The target is a thiamine-binding protein domain-containing protein from Bacillus. Its binding site spans several β-strands, together with the adjoining loops and helices.

Target sequence: MAIADVTIIPIGTKTPSVSEYVADVQKILEGYKAAGKIKFQLTPMNTLIEGELSDLFAVIQDIHEAPFHKGLHRVATNIRIDDRRDKETTLESKIKSVSKHLQQ

The starting design is an 86-residue minibinder of three helices: SYLERRITREFRRIFRRLLRRPGDALDAQIDFYDDLNSFYLRIERLARRLARRSRRSRRDYYNQDDYFFRELDRYVRLFWRLLARA

Modelled complex:
Amino acid sequence: MAIADVTIIPIGTKTPSVSEYVADVQKILEGYKAAGKIKFQLTPMNTLIEGELSDLFAVIQDIHEAPFHKGLHRVATNIRIDDRRDKETTLESKIKSVSKHLQQ
Amino acid sequence: SYLERRITREFRRIFRRLLRRPGDALDAQIDFYDDLNSFYLRIERLARRLARRSRRSRRDYYNQDDYFFRELDRYVRLFWRLLARA
């Protein structure tokens, strides 16, 4: 099990709108979650995804591709994977830390 | 450089606004990506205009992408460190 931090930025025009791309990405993430492959949590700057490493790369590829299917020509994606096998770390513990810092 | 300082200043402003934004994470993420895309387009336009004035400014135009994405990575890593604190 690993945790990924992903930021997907469509580069170019404002049409279609950013909200359309985020909604498409959300739909893909919900599909993987419903299939039992991942858990995920949106944050203001990124999306946190927990799953097996192969499932993480699969979903990351799909969400990176989504803006291109809407006619964009450039996507910049920032990915950080924390695959810690000496100690169990959950998405919930990382989200609690973010909430604490965002309050002040 | 002027472009680099402007890029860093805008990222700092966007990051501060993001940290102070109450509400739903989905709405915050949409606002952040919208701010970032609008900022990138403004910087690209400025860099393109400056590149028309000199060969040196044209070189800066080609380098501004790398600086922009390095700064983006720096702020995403900062946010990640905030997440990592239990």

All structures and binding outcomes described here are computational predictions rather than measurements. Each candidate is made from the incumbent, the best design so far, and compared with it. Mutations are always in the binder.

Predicted affinity after mutating Ile30 to Ser and Phe69 to Pro stands far below that of the starting design. Ile30, in helix 2, originally rests against target Ser19 and Val22, and Phe69, in helix 3, against target Ile11 and Ala76. The candidate cannot be placed reliably on the target. Lost hydrophobic packing and a helix disrupted by proline are both plausible causes.

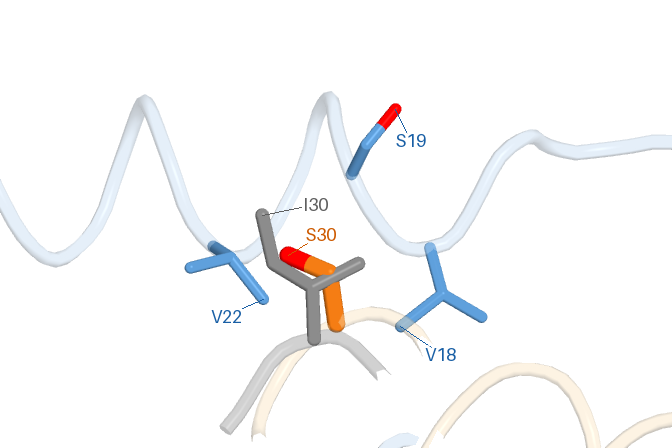
Ile30 to Ser beside target Val18, Ser19 and Val22, with the old side chain gray, the new one orange and target residues blue. Each close-up shows one of several predicted models, with close polar atoms joined by dashes; the text counts only contacts that most of the models share.

Mutating Asp34 to Trp, in helix 2, is predicted to be unfavorable for binding. The aspartate only grazes target Val18. A bulky indole may not fit there, but the candidate's binding geometry is too uncertain to confirm this.

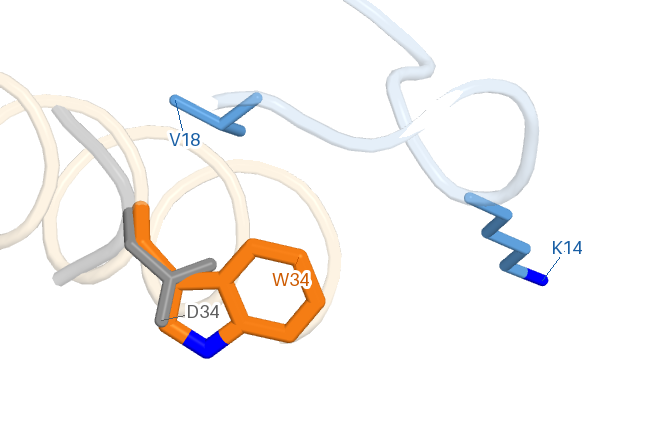
Asp34 to Trp, with target Lys14 and Val18.

Following mutation of Leu41 to Met and Tyr75 to Ile, the modelled complex shows essentially unchanged binding. Position 41, in helix 2, exchanges contact with target Gly12 for target Lys14, while position 75, in helix 3, settles more fully against target Met45. Binder Tyr33 also gains target Ile9 as a partner. Neither mutation is kept.

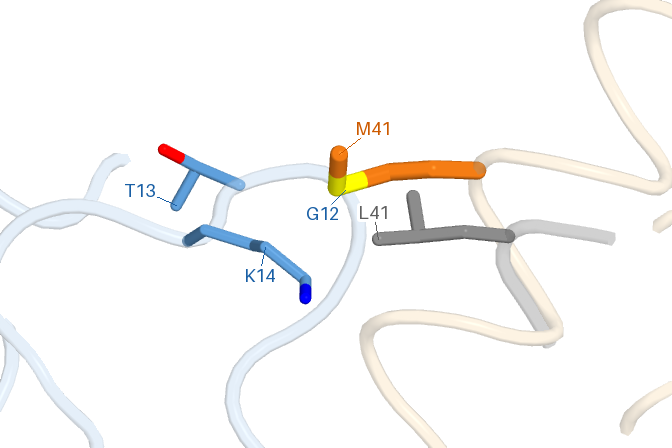
Leu41 to Met, with target Gly12, Thr13 and Lys14.

The candidate carrying Phe15 to Ile and Phe69 to Val is predicted to be a worse binder than the incumbent. Phe15, in helix 1, covers target Met45, and Phe69 covers target Ile11 and Ala76. Smaller β-branched residues probably fill these spaces less well and are less suited to helices, although no dependable model shows their contacts.

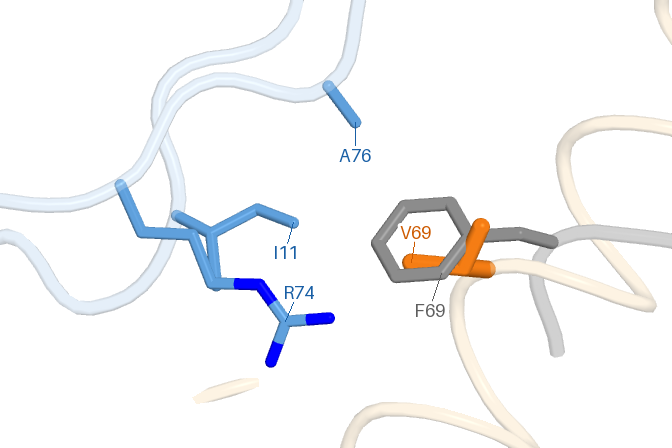
Phe69 to Val, with target Ile11, Arg74 and Ala76.

Computed affinity after mutating Leu18 to Ala and Trp80 to Arg stands above that of the incumbent. In helix 1, position 18 keeps its contact with target Met45 and gives up target Pro44. In helix 3, the tryptophan lies on a largely charged patch formed by target Asp5, Leu48, Arg80 and Lys94. The arginine replacing it forms a salt bridge with target Asp5 and still rests against the target's own Arg80. This charge pairing is a plausible source of the gain, but the mutations are not tested separately. Both are carried forward.

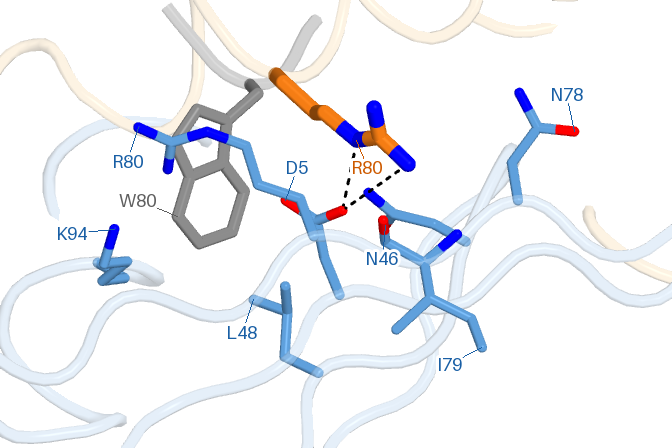
Binder Trp80 to Arg, with target residues including Asp5, Leu48, Arg80 and Lys94.

The predicted effect of mutating Asp65 to Ile and Arg80 to Glu is unfavorable. Ile65, in helix 3, cannot preserve the salt bridge to target Arg74. Glu80 pairs with target Arg80 and hydrogen-bonds to target Asn46, but puts a negative charge beside target Asp5. Binder Arg77 also comes near the like-charged target Arg80, and binder Phe79 loses packing. The new bonds appear insufficient to offset these costs.

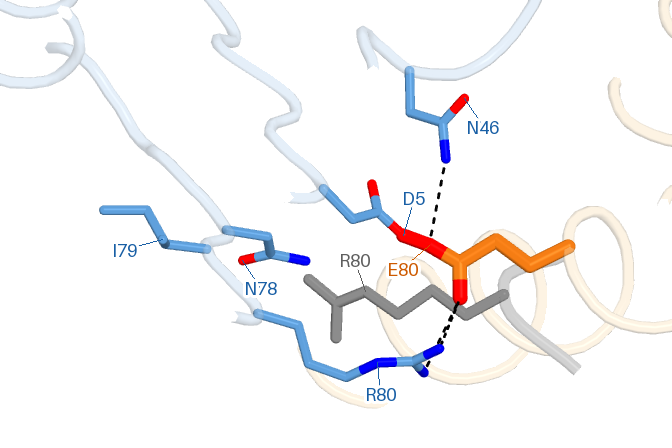
Binder Arg80 to Glu, with target residues including Asp5, Asn46 and Arg80.

Following mutation of Ala25 to Val, in helix 2, predicted binding is about the same. Valine retains the contacts with target Leu42 and Thr43 and also reaches target Pro44. The extra bulk seems tolerated without clear benefit, and the incumbent stays.

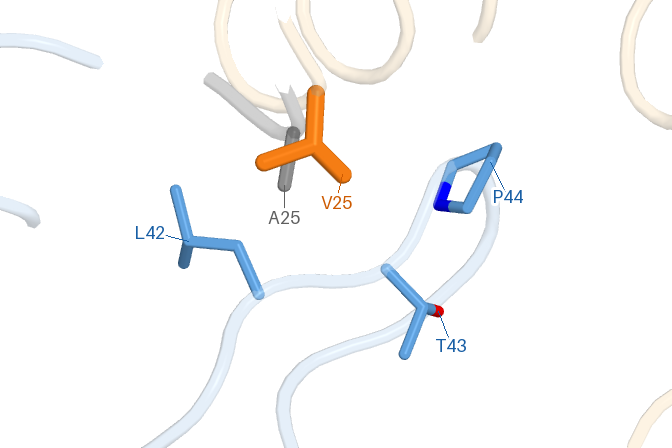
Ala25 to Val, with target Leu42, Thr43 and Pro44.

With Tyr40 to Ser and Leu72 to Tyr, the candidate is expected to be a far worse binder than the incumbent. Tyr40, in helix 2, lies against target Ile11 and hydrogen-bonds to target Arg74, while Leu72, in helix 3, meets target Ile9. Serine is probably too short for the first role, and tyrosine may crowd the second. No reliable complex emerges to distinguish these explanations.

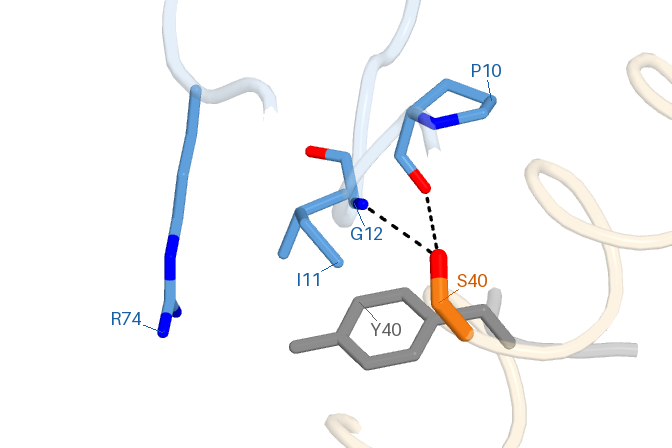
Tyr40 to Ser, with target Pro10, Ile11, Gly12 and Arg74.

Predicted affinity after mutating Asp65 to Asn and Leu82 to Tyr falls far below that of the incumbent. Asparagine lacks the charge that pairs Asp65 with target Arg74, whereas Leu82, late in helix 3, has no persistent target contact in the incumbent. The lost salt bridge may matter, but the candidate's placement is uncertain and the tyrosine could also contribute.

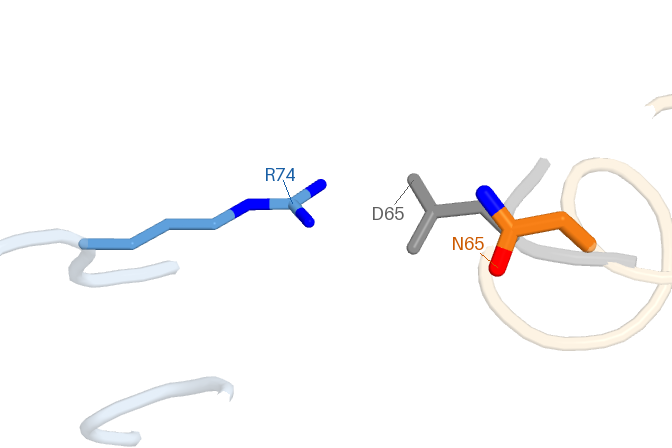
Asp65 to Asn near target Arg74, with the candidate superimposed on the incumbent's pose.

Mutating Gln29 to Thr and Arg85 to Gln is computed to be unfavorable for binding. Gln29, in helix 2, hydrogen-bonds to the backbone of target Thr43 and Asn46, and to target Thr47. The shorter threonine keeps only the bond to target Thr43, and binder Tyr33 loses contact with target Thr7. Gln85, in the terminal loop, newly meets target His101, apparently without compensating.

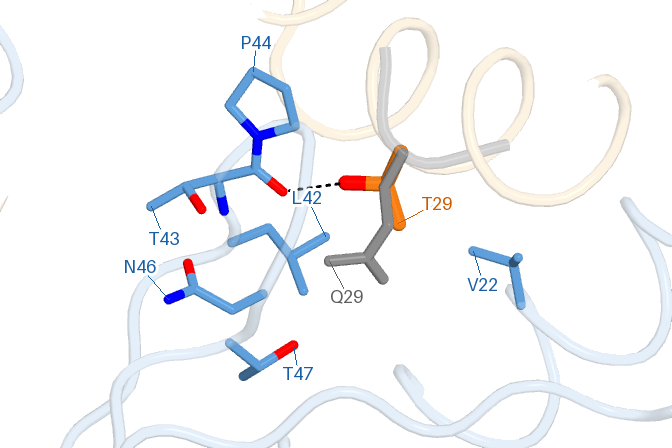
Gln29 to Thr, with target residues including Thr43, Asn46 and Thr47.

Following mutation of Gln29 to Glu and Ile30 to Ala, predicted binding is severely impaired. Charged glutamate cannot donate hydrogen bonds as the glutamine amide does, and alanine offers little surface to target Ser19 and Val22. Either could explain the loss, though the candidate has no trustworthy bound arrangement to inspect.

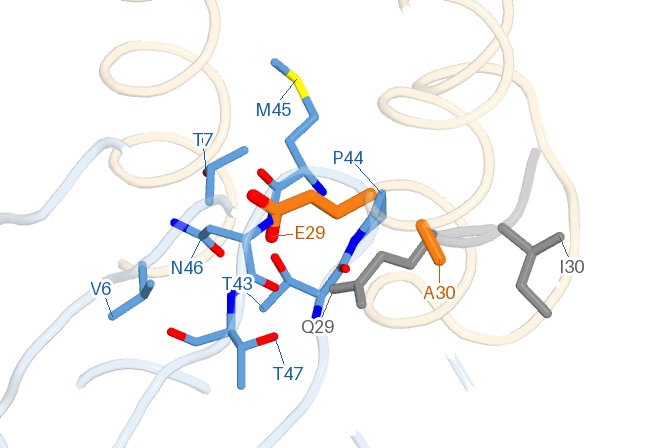
Gln29 to Glu and Ile30 to Ala, superimposed on the incumbent's pose, with target residues including Thr7, Thr43, Asn46 and Thr47.

The Gln29 to Ala candidate is modelled as a worse binder than the incumbent. Alanine touches target Pro44 but makes none of the glutamine's hydrogen bonds. Binder Val76 gains contact with target Thr7, while binder Ala25 loses target Leu42 and binder Tyr33 loses target Thr7 and Tyr21. This single mutation isolates the value of Gln29 and suggests that its bonds help seat helix 2.

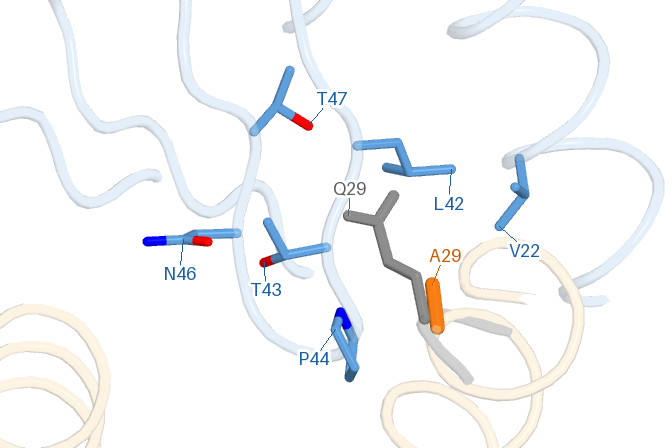
Gln29 to Ala, with target residues including Thr43, Pro44, Asn46 and Thr47.

Expected affinity after mutating Ala25 to Val and Val76 to Leu stands above that of the incumbent. Position 25 still meets target Leu42 and Thr43. In helix 3, Leu76 sits firmly against target Thr7, Met45 and Asn78, which valine only brushes, and binder Arg80 gains a hydrogen bond to target Asn78. Because Ala25 to Val alone is neutral, the gain probably comes from leucine filling a gap, possibly with help from Val25. Both mutations are carried forward.

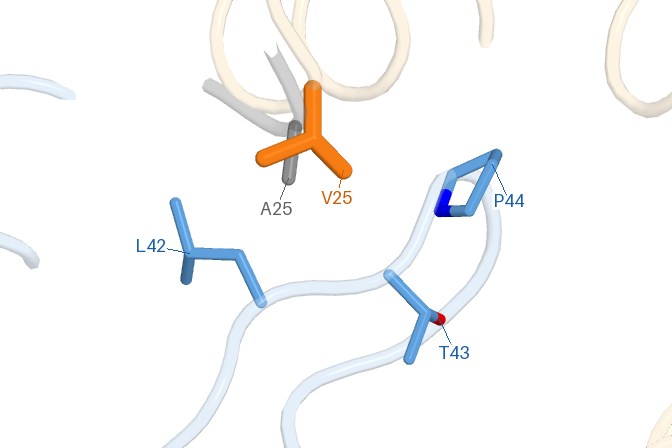
Ala25 to Val, shown beside target Leu42, Thr43 and Pro44.

The computed effect of mutating Asn37 to Ser, in helix 2, is roughly neutral. The asparagine hydrogen-bonds to the backbone of target Gly12, whereas serine merely skims target Pro10 and Thr13. That bond seems to contribute little overall, and the incumbent is retained.

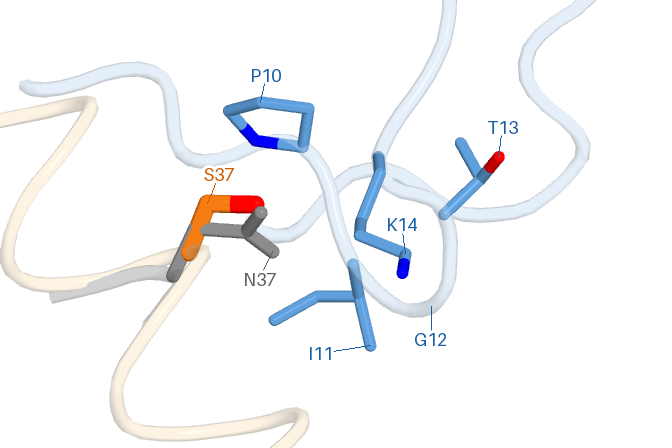
Asn37 to Ser, with target Pro10 through Lys14.

Following mutation of Thr8 to Asp, the modelled complex shows much the same binding. Neither side chain at this helix 1 position engages the target consistently, and the mutation is not adopted.

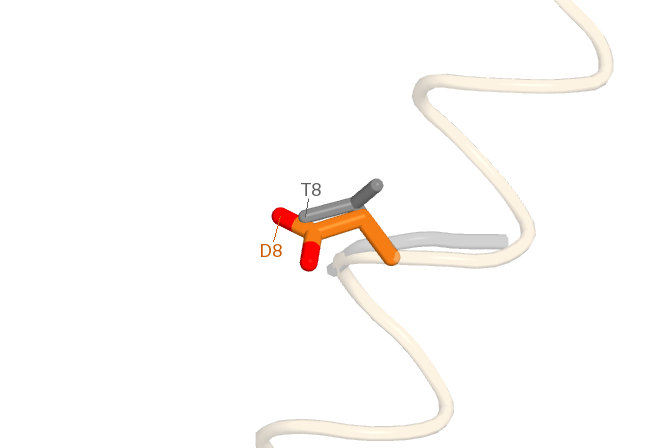
Thr8 to Asp, with no target residue close enough to be drawn.

The Leu36 to Val candidate is predicted to be a better binder than the incumbent. Both side chains contact target Ile9 from helix 2, and nearby binder Tyr33 now also reaches target Ile8. The smaller residue may let the helix settle closer to the strand, although the contacts at position 36 do not themselves explain the gain. The mutation is kept.

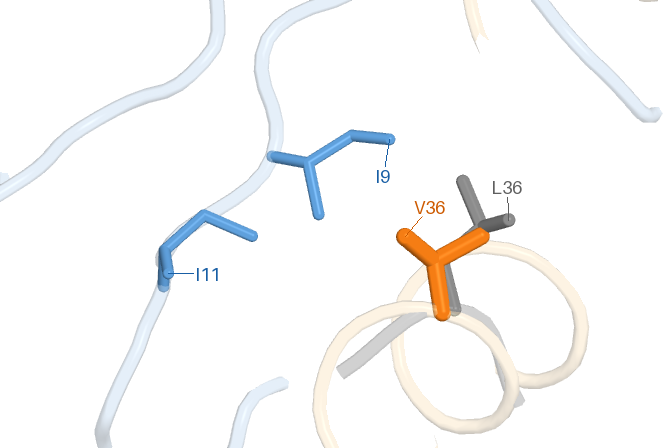
Leu36 to Val, with target Ile9 and Ile11.

The best design overall combines Leu18 to Ala, Ala25 to Val, Leu36 to Val, Val76 to Leu and Trp80 to Arg. It is predicted to bind far better than the starting design, and its interface is modelled with confidence.

Final sequence: SYLERRITREFRRIFRRALRRPGDVLDAQIDFYDDVNSFYLRIERLARRLARRSRRSRRDYYNQDDYFFRELDRYLRLFRRLLARA

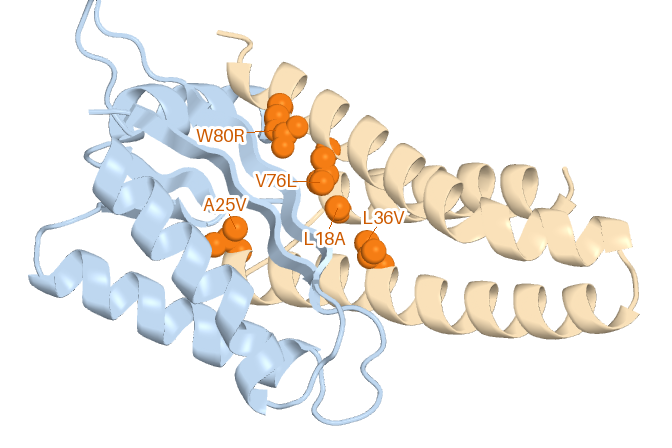
The final complex, with the target pale blue, the binder pale orange and side chains that differ from the start as orange spheres.

For this target, the predictions favor a closely fitted hydrophobic face supported by specific polar contacts. Binder Phe15, Phe32, Leu76 and Phe79 surround target Met45, binder Tyr33, Val36 and Leu72 cover target Ile9, and binder Tyr40 and Phe69 cover target Ile11. Size preferences are local, with valine favored over leucine at position 36 and apparently the reverse at 76. The clearest polar preference is for Gln29, whose amide reaches the backbone of target Thr43 and Asn46. Paired mutations also suggest keeping an acid at binder position 65 opposite target Arg74, and arginine at binder position 80 opposite target Asp5. The predictions disfavor replacing Gln29 or placing tryptophan at position 34. With less certain attribution, they also disfavor shrinking binder Phe15, Ile30, Tyr40 or Phe69, introducing tyrosine at 72 or 82, and putting proline within helix 3.